Scientist: The target is TusB from Gammaproteobacteria: MLHIIKTVSALEDAMPLCSEQDDILLIEDAVYAANSQHNAFSHLKNRSVFVLESDAQARGIANRISPSLTIVNYSGFVELTAKQDKSLTWD

The starting nanobody, numbered sequentially along its chain, is: QVQLQESGGGLVQAGGSLRLSCTTSGFPIRSSDMSWFRQAPGEEREFVGEIRVIGGSTRYADSVKGRFTISRDNAKNTFYLQMNSLKTEDTAVYYCARGLYLLADSYSEELYDPWGQGTQVTVSS

Predicted starting complex, target first:
Amino acid sequence: MLHIIKTVSALEDAMPLCSEQDDILLIEDAVYAANSQHNAFSHLKNRSVFVLESDAQARGIANRISPSLTIVNYSGFVELTAKQDKSLTWD
Amino acid sequence: QVQLQESGGGLVQAGGSLRLSCTTSGFPIRSSDMSWFRQAPGEEREFVGEIRVIGGSTRYADSVKGRFTISRDNAKNTFYLQMNSLKTEDTAVYYCARGLYLLADSYSEELYDPWGQGTQVTVSS
């Protein structure tokens, strides 16, 4: 299952329902949690996490994304979302 | 502390087989495109093959196609290179590397972080 997270607070709401086998995609303001110095980053430890590059670039944090996460461009975002049987979006 | 560690290198006779392992920590391997590279003395690192997150597809350099097979064991956080029908020109230091980008269009070294320390494979005639 793919969890699409739009805000940092939505990440906190989503985590109780994320199994270890689920994928997490950070878009919009949720990309701030991708910095290992951000308080919310602890939720992402040892998780399968993808970060939309364009949203990170727009917020000036693309060079601060933790190396433990994977960056996706828009093409990769479309393919990642298209390959899932189920997804939930958290706002 | 994202880390990669290769193992399984050694000396093998031409026509032989060897399996390299790459154990990862700090991230699940299913979340990254993972690649093997190799470097002979005095040469640039060259792409050997990859396994992708999306679709789980594998790709190989022409020089190893049909002889090398990439697989992964997500439960063990381990990524493998099975090398069969080894030739003396396969002698190199082999590196595993994690792709920073999903579906990257090239194999430029700056698109990978981290890299393993490398494991020597020597194929004798």

Colleague: The structures here are modeled, so every effect on binding is a prediction rather than a measurement.

Scientist: The binder's S31, in CDR1, lies against target S48 and hydrogen-bonds through its backbone to target T70. Its Y101, in CDR3, rests on target I71. What do S31→N and Y101→N do together?

Colleague: They are predicted to weaken binding. The variant cannot be placed reliably, and the two effects cannot be separated.

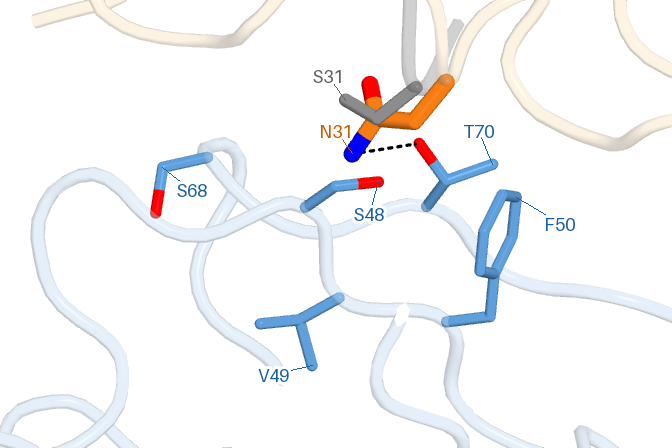
S31→N near target S48, F50 and T70, with the old side chain gray, the new one orange and target residues blue. The close-ups each come from a single predicted structure, whose polar contacts are dashed; the description keeps to bonds found in a majority of the models.

Scientist: What about Y101→R alone, replacing the ring on target I71?

Colleague: Predicted binding is about the same, so the start remains the reference. Arginine still touches I71 and forms a salt bridge with target E53, but binder I54 and L103 lose contacts with target K83 and E79. Gains and losses may cancel.

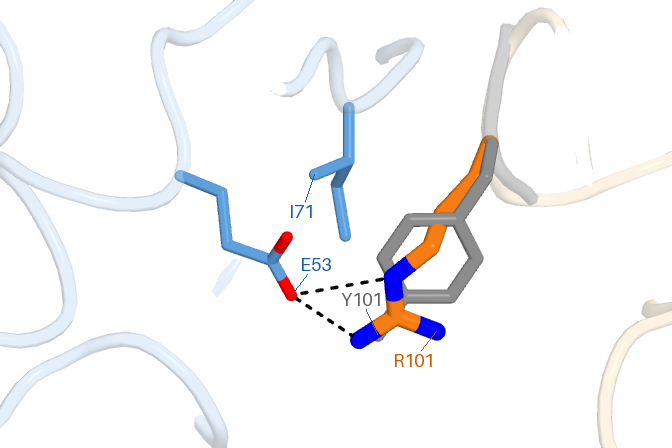
Y101→R beside target E53 and I71.

Scientist: R98 in CDR3 hydrogen-bonds to the backbone of target P67 and L69. How does R98→L fare?

Colleague: It is a much poorer predicted binder, with no dependable model of the complex. Leucine's side chain cannot donate hydrogen bonds, so an anchor to that loop is probably lost.

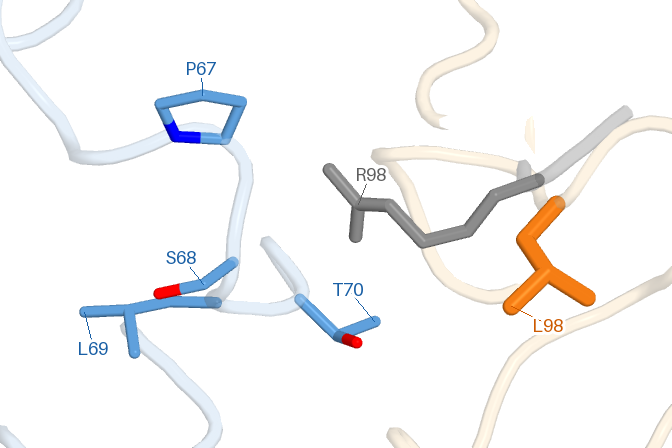
R98→L beside target P67, S68, L69 and T70.

Scientist: Suppose R98→L comes with R30→K. In CDR1, R30 hydrogen-bonds to the backbone of target E20, Q21 and D22 and forms a salt bridge with D23.

Colleague: Predicted binding is again far weaker than the reference's, and the geometry is uncertain. R98→L alone does similar damage, so lysine's effect is unknown.

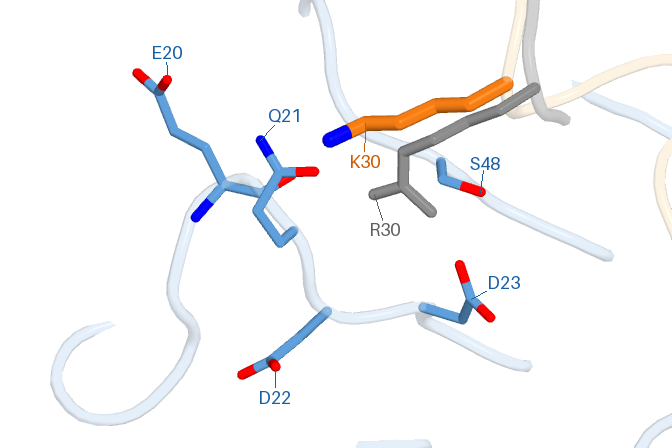
R30→K, overlaid on the reference pose, near target E20, Q21, D22 and D23.

Scientist: L102 in CDR3 nestles against target F50, T70 and V72, and its backbone pairs with that of I71. What about L102→S?

Colleague: That is predicted to weaken binding. The new contacts are unclear, but a small polar serine would likely leave this largely hydrophobic patch uncovered.

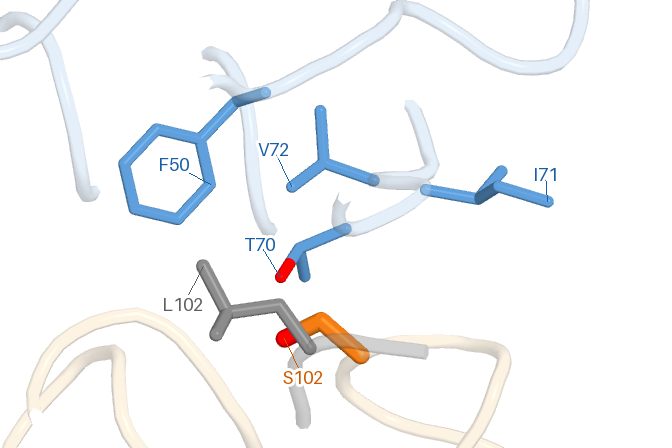
L102→S among target F50, T70, I71 and V72.

Scientist: And P28→Q, where the CDR1 proline sits against target N46, R47 and S48?

Colleague: Predicted binding hardly changes. Glutamine meets the same residues, suggesting that this loop does not require proline's ring. Elsewhere, binder R30 and S31 gain packing, while L100 loses its backbone bond to target I71.

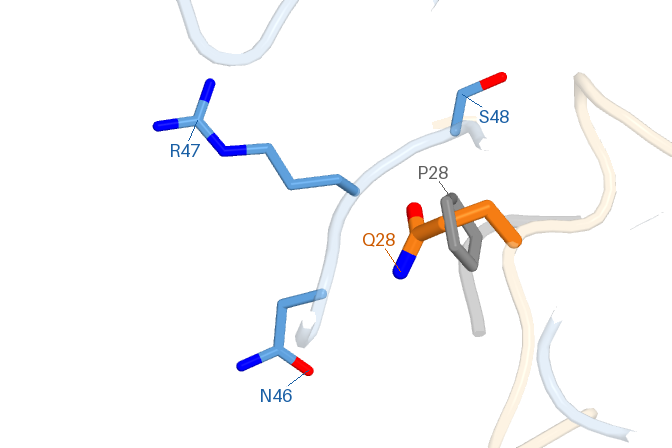
P28→Q beside target N46, R47 and S48.

Scientist: G26 in CDR1 only grazes target N46 and S68. What if G26→Q accompanies Y101→S, at the contact with target I71?

Colleague: The pair gives a poorer predicted binder whose placement is uncertain. Serine may be too short to cover I71 as tyrosine and arginine do, though either edit could be responsible.

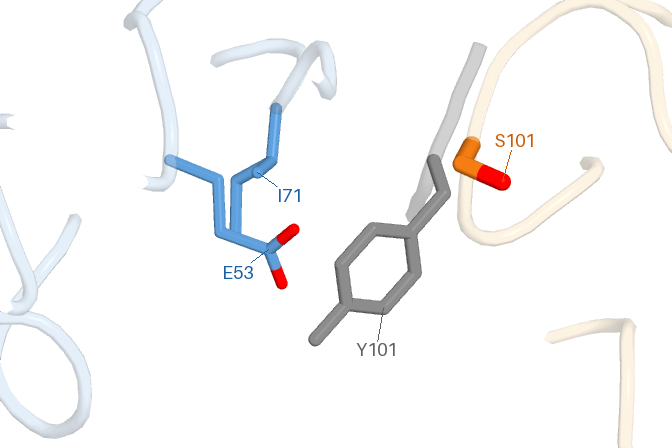
Y101→S near target E53 and I71.

Scientist: How about G26→A at that glancing contact, with S31→D beside target S48 and T70?

Colleague: They are predicted to weaken binding greatly, and no trustworthy arrangement emerges. Burying aspartate's charge could be costly, but no variant isolates that edit.

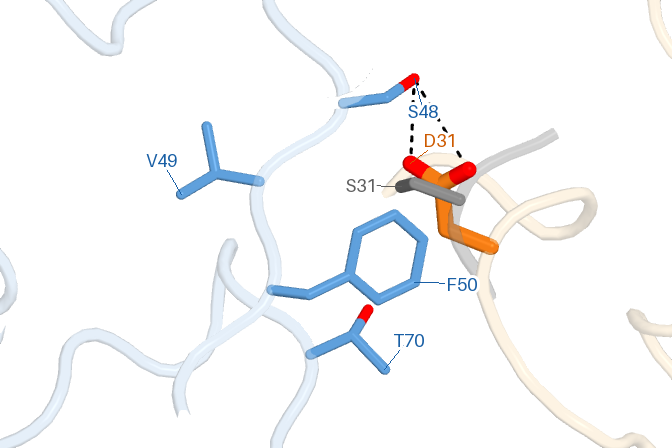
S31→D near target S48, V49, F50 and T70.

Scientist: S32 in CDR1 hydrogen-bonds to target T70. What does S32→E do?

Colleague: Predicted binding weakens sharply. Without a reliable structure the reason is an inference: a long, charged side chain may not fit beside T70.

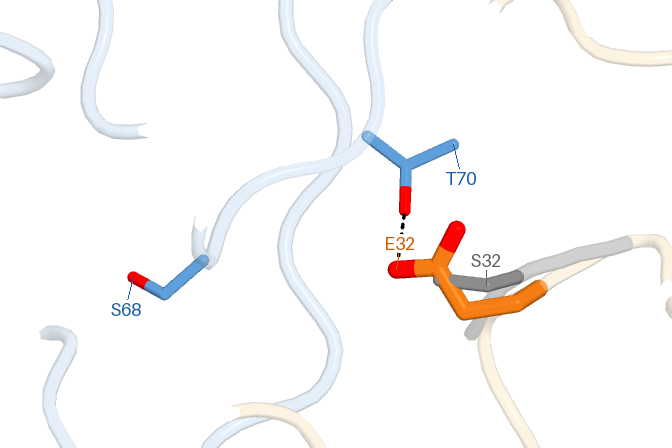
S32→E near target S68 and T70.

Scientist: Take R98→W with Y101→F, changing the residues that hold the backbone of target P67 and L69 and cover target I71.

Colleague: That is a far poorer predicted binder, with unresolved contacts. Phenylalanine keeps an aromatic ring, so losing arginine's hydrogen bonds is the likelier cause, in line with R98→L.

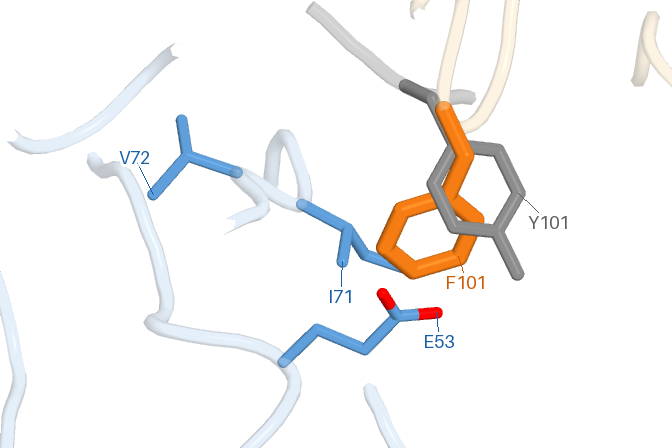
Y101→F, overlaid on the reference pose, near target E53, I71 and V72.

Scientist: What of R30→G, at the salt bridge to target D23, plus L102→K, against target F50 and V72?

Colleague: Together they are predicted to weaken binding severely, and the model offers no firm placement. Glycine cannot reach the acidic loop as arginine does, and lysine brings charge to a hydrophobic patch. Either could hurt.

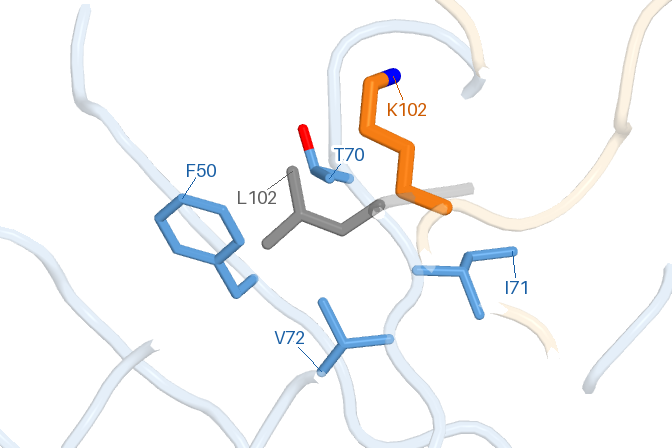
L102→K among target F50, T70, I71 and V72.

Scientist: And L102→I, on the same patch of target F50, T70 and V72?

Colleague: It is a comparable predicted binder. Isoleucine keeps F50 and V72 and reaches target G76, while giving up T70 and the backbone bond to I71. Hydrophobic bulk seems to matter more than exact shape.

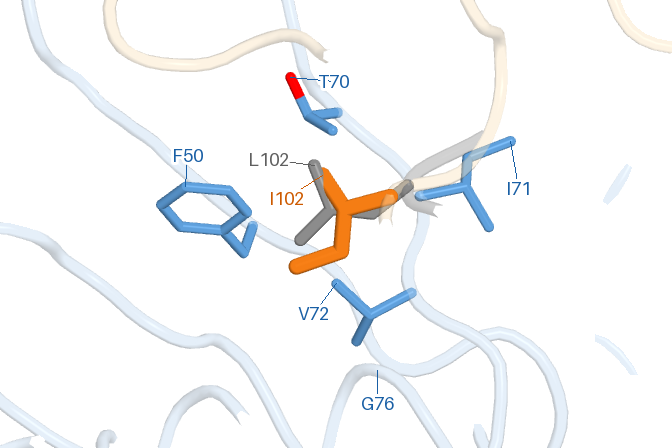
L102→I near target F50, V72 and G76.

Scientist: Its CDR3 neighbor L103 leans on target E79, in a helix. What happens with L103→I?

Colleague: Predicted binding stays level. Isoleucine leaves E79 and just brushes target N73 and G76, so the E79 contact probably contributes little.

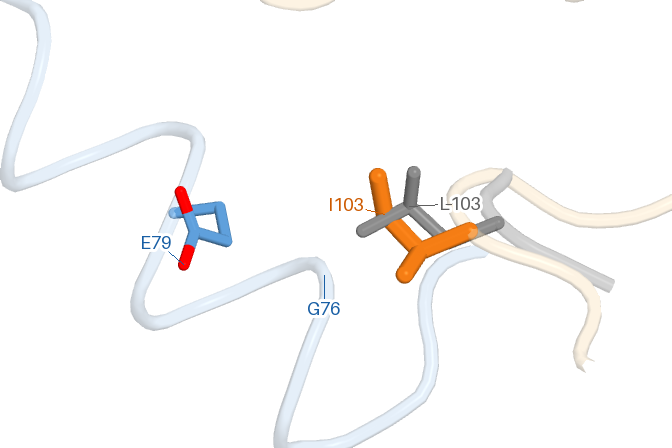
L103→I near target G76 and E79.

Scientist: What does G26→A do by itself, where glycine skims target N46 and S68?

Colleague: It is predicted to weaken binding, so the start is still the reference. Alanine's position is uncertain, and glycine's faint contacts do not explain the loss.

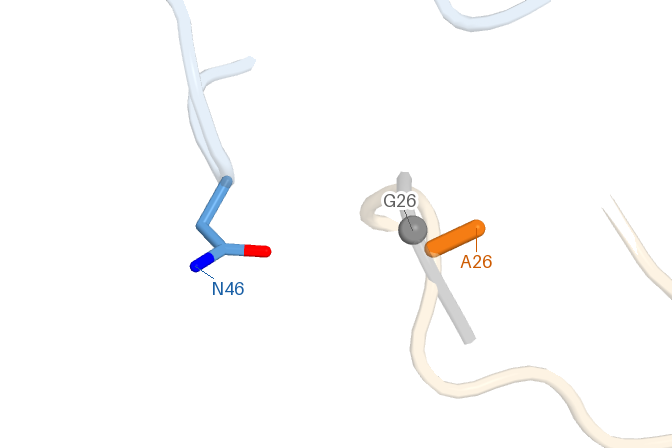
G26→A near target N46.

Scientist: L100 in CDR3 shares a backbone hydrogen bond with target I71. How does L100→R compare?

Colleague: It is a far better predicted binder and becomes the reference. Arginine keeps that bond, lies against target P67 and I71, and hydrogen-bonds to the backbone of target L69. Its long stem and hydrogen-donating tip likely suit the loop's exposed carbonyls.

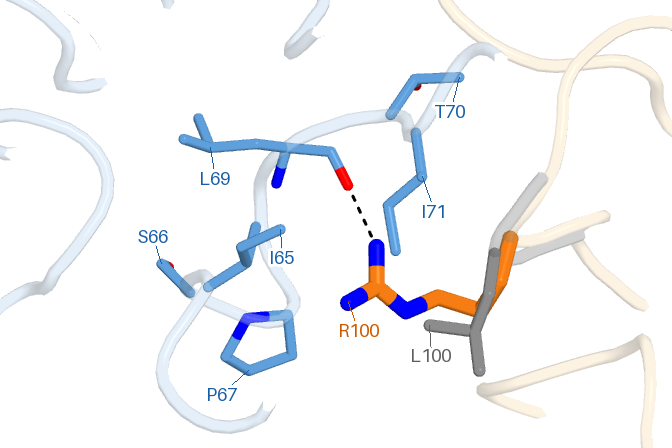
L100→R near target I65, S66, P67, L69 and I71.

Scientist: With R100 in place, what about S32→A, removing the hydroxyl that bonds to target T70?

Colleague: That is predicted to strengthen binding, and it joins the reference. Alanine scarcely meets T70, which now hydrogen-bonds to binder R98, although binder V2 and R100 lose some packing. A small side chain without a hydroxyl may free T70 for a better partner.

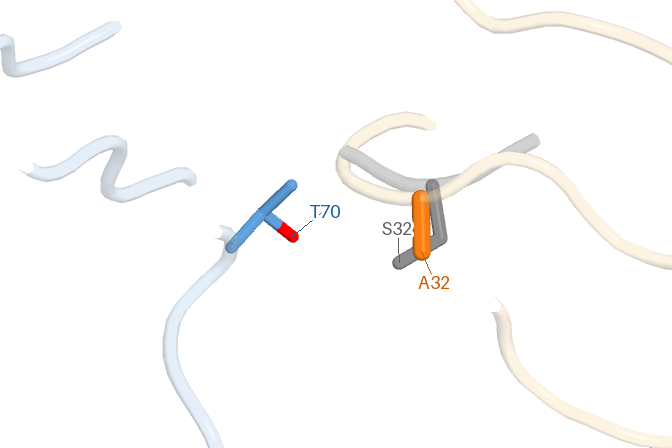
S32→A beside target T70.

Scientist: On that reference, what do G26→D and L103→S do? The glycine lightly touches target N46 and S68, and the leucine rests on target E79.

Colleague: They make a better predicted binder, and both are kept. Aspartate's contacts stay faint, and serine only brushes E79. Binder V2, R98 and L102 gain packing against target P67, L69 and G76, respectively, while L102 leaves target F50 and binder I54 leaves target L80. These shifts give no clear explanation, and neither edit can be credited alone.

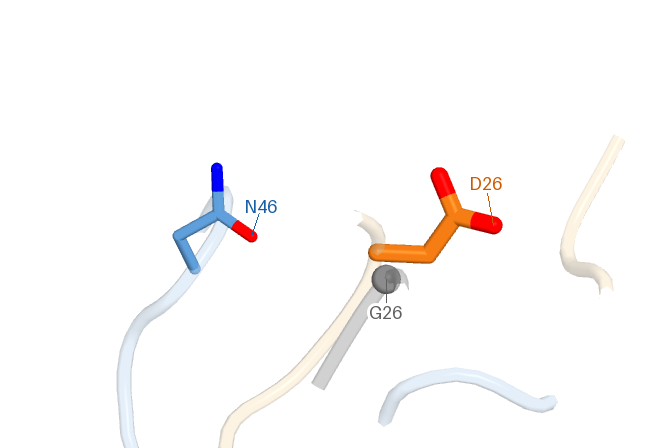
G26→D near target N46.

Scientist: Which variant ranks highest overall?

Colleague: The one carrying G26→D, S32→A, L100→R and L103→S, a far better predicted binder than the start, with a confidently modeled interface: QVQLQESGGGLVQAGGSLRLSCTTSDFPIRSADMSWFRQAPGEEREFVGEIRVIGGSTRYADSVKGRFTISRDNAKNTFYLQMNSLKTEDTAVYYCARGRYLSADSYSEELYDPWGQGTQVTVSS

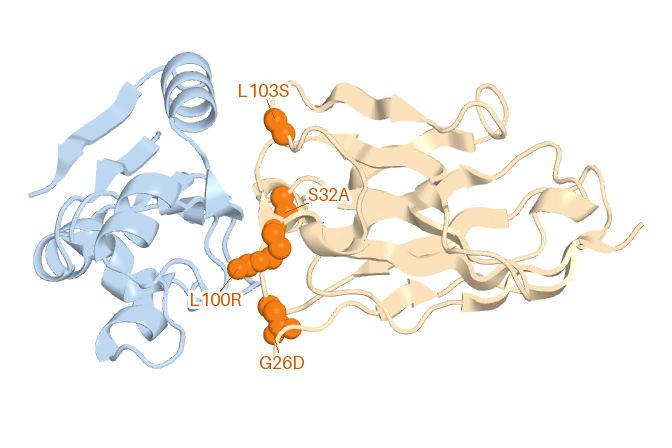
The final complex, with TusB pale blue, the nanobody pale orange and side chains that differ from the start as orange spheres.

Scientist: So what does TusB want from a binder?

Colleague: The predictions favor arginines at binder positions 98 and 100, which in the final model hydrogen-bond to the target loop's backbone from I65 to L69. They also favor a hydrophobic leucine or isoleucine at 102, over target V72, and a small residue at 32, preferably alanine. The best design pairs the backbones of 100 and 102 with target I71 and retains S31 and R30, the latter on the target's acidic E20 to D23 loop, though neither of those two is edited alone.

There is more latitude at binder positions 28 and 103, and at 101, where tyrosine and arginine both cover target I71. The predictions argue against replacing R98, and against serine at 102, glutamate at 32 or alanine at 26. Asparagine or aspartate at 31, short polar residues at 101 and lysine at 102 are also suspect, but only from paired edits.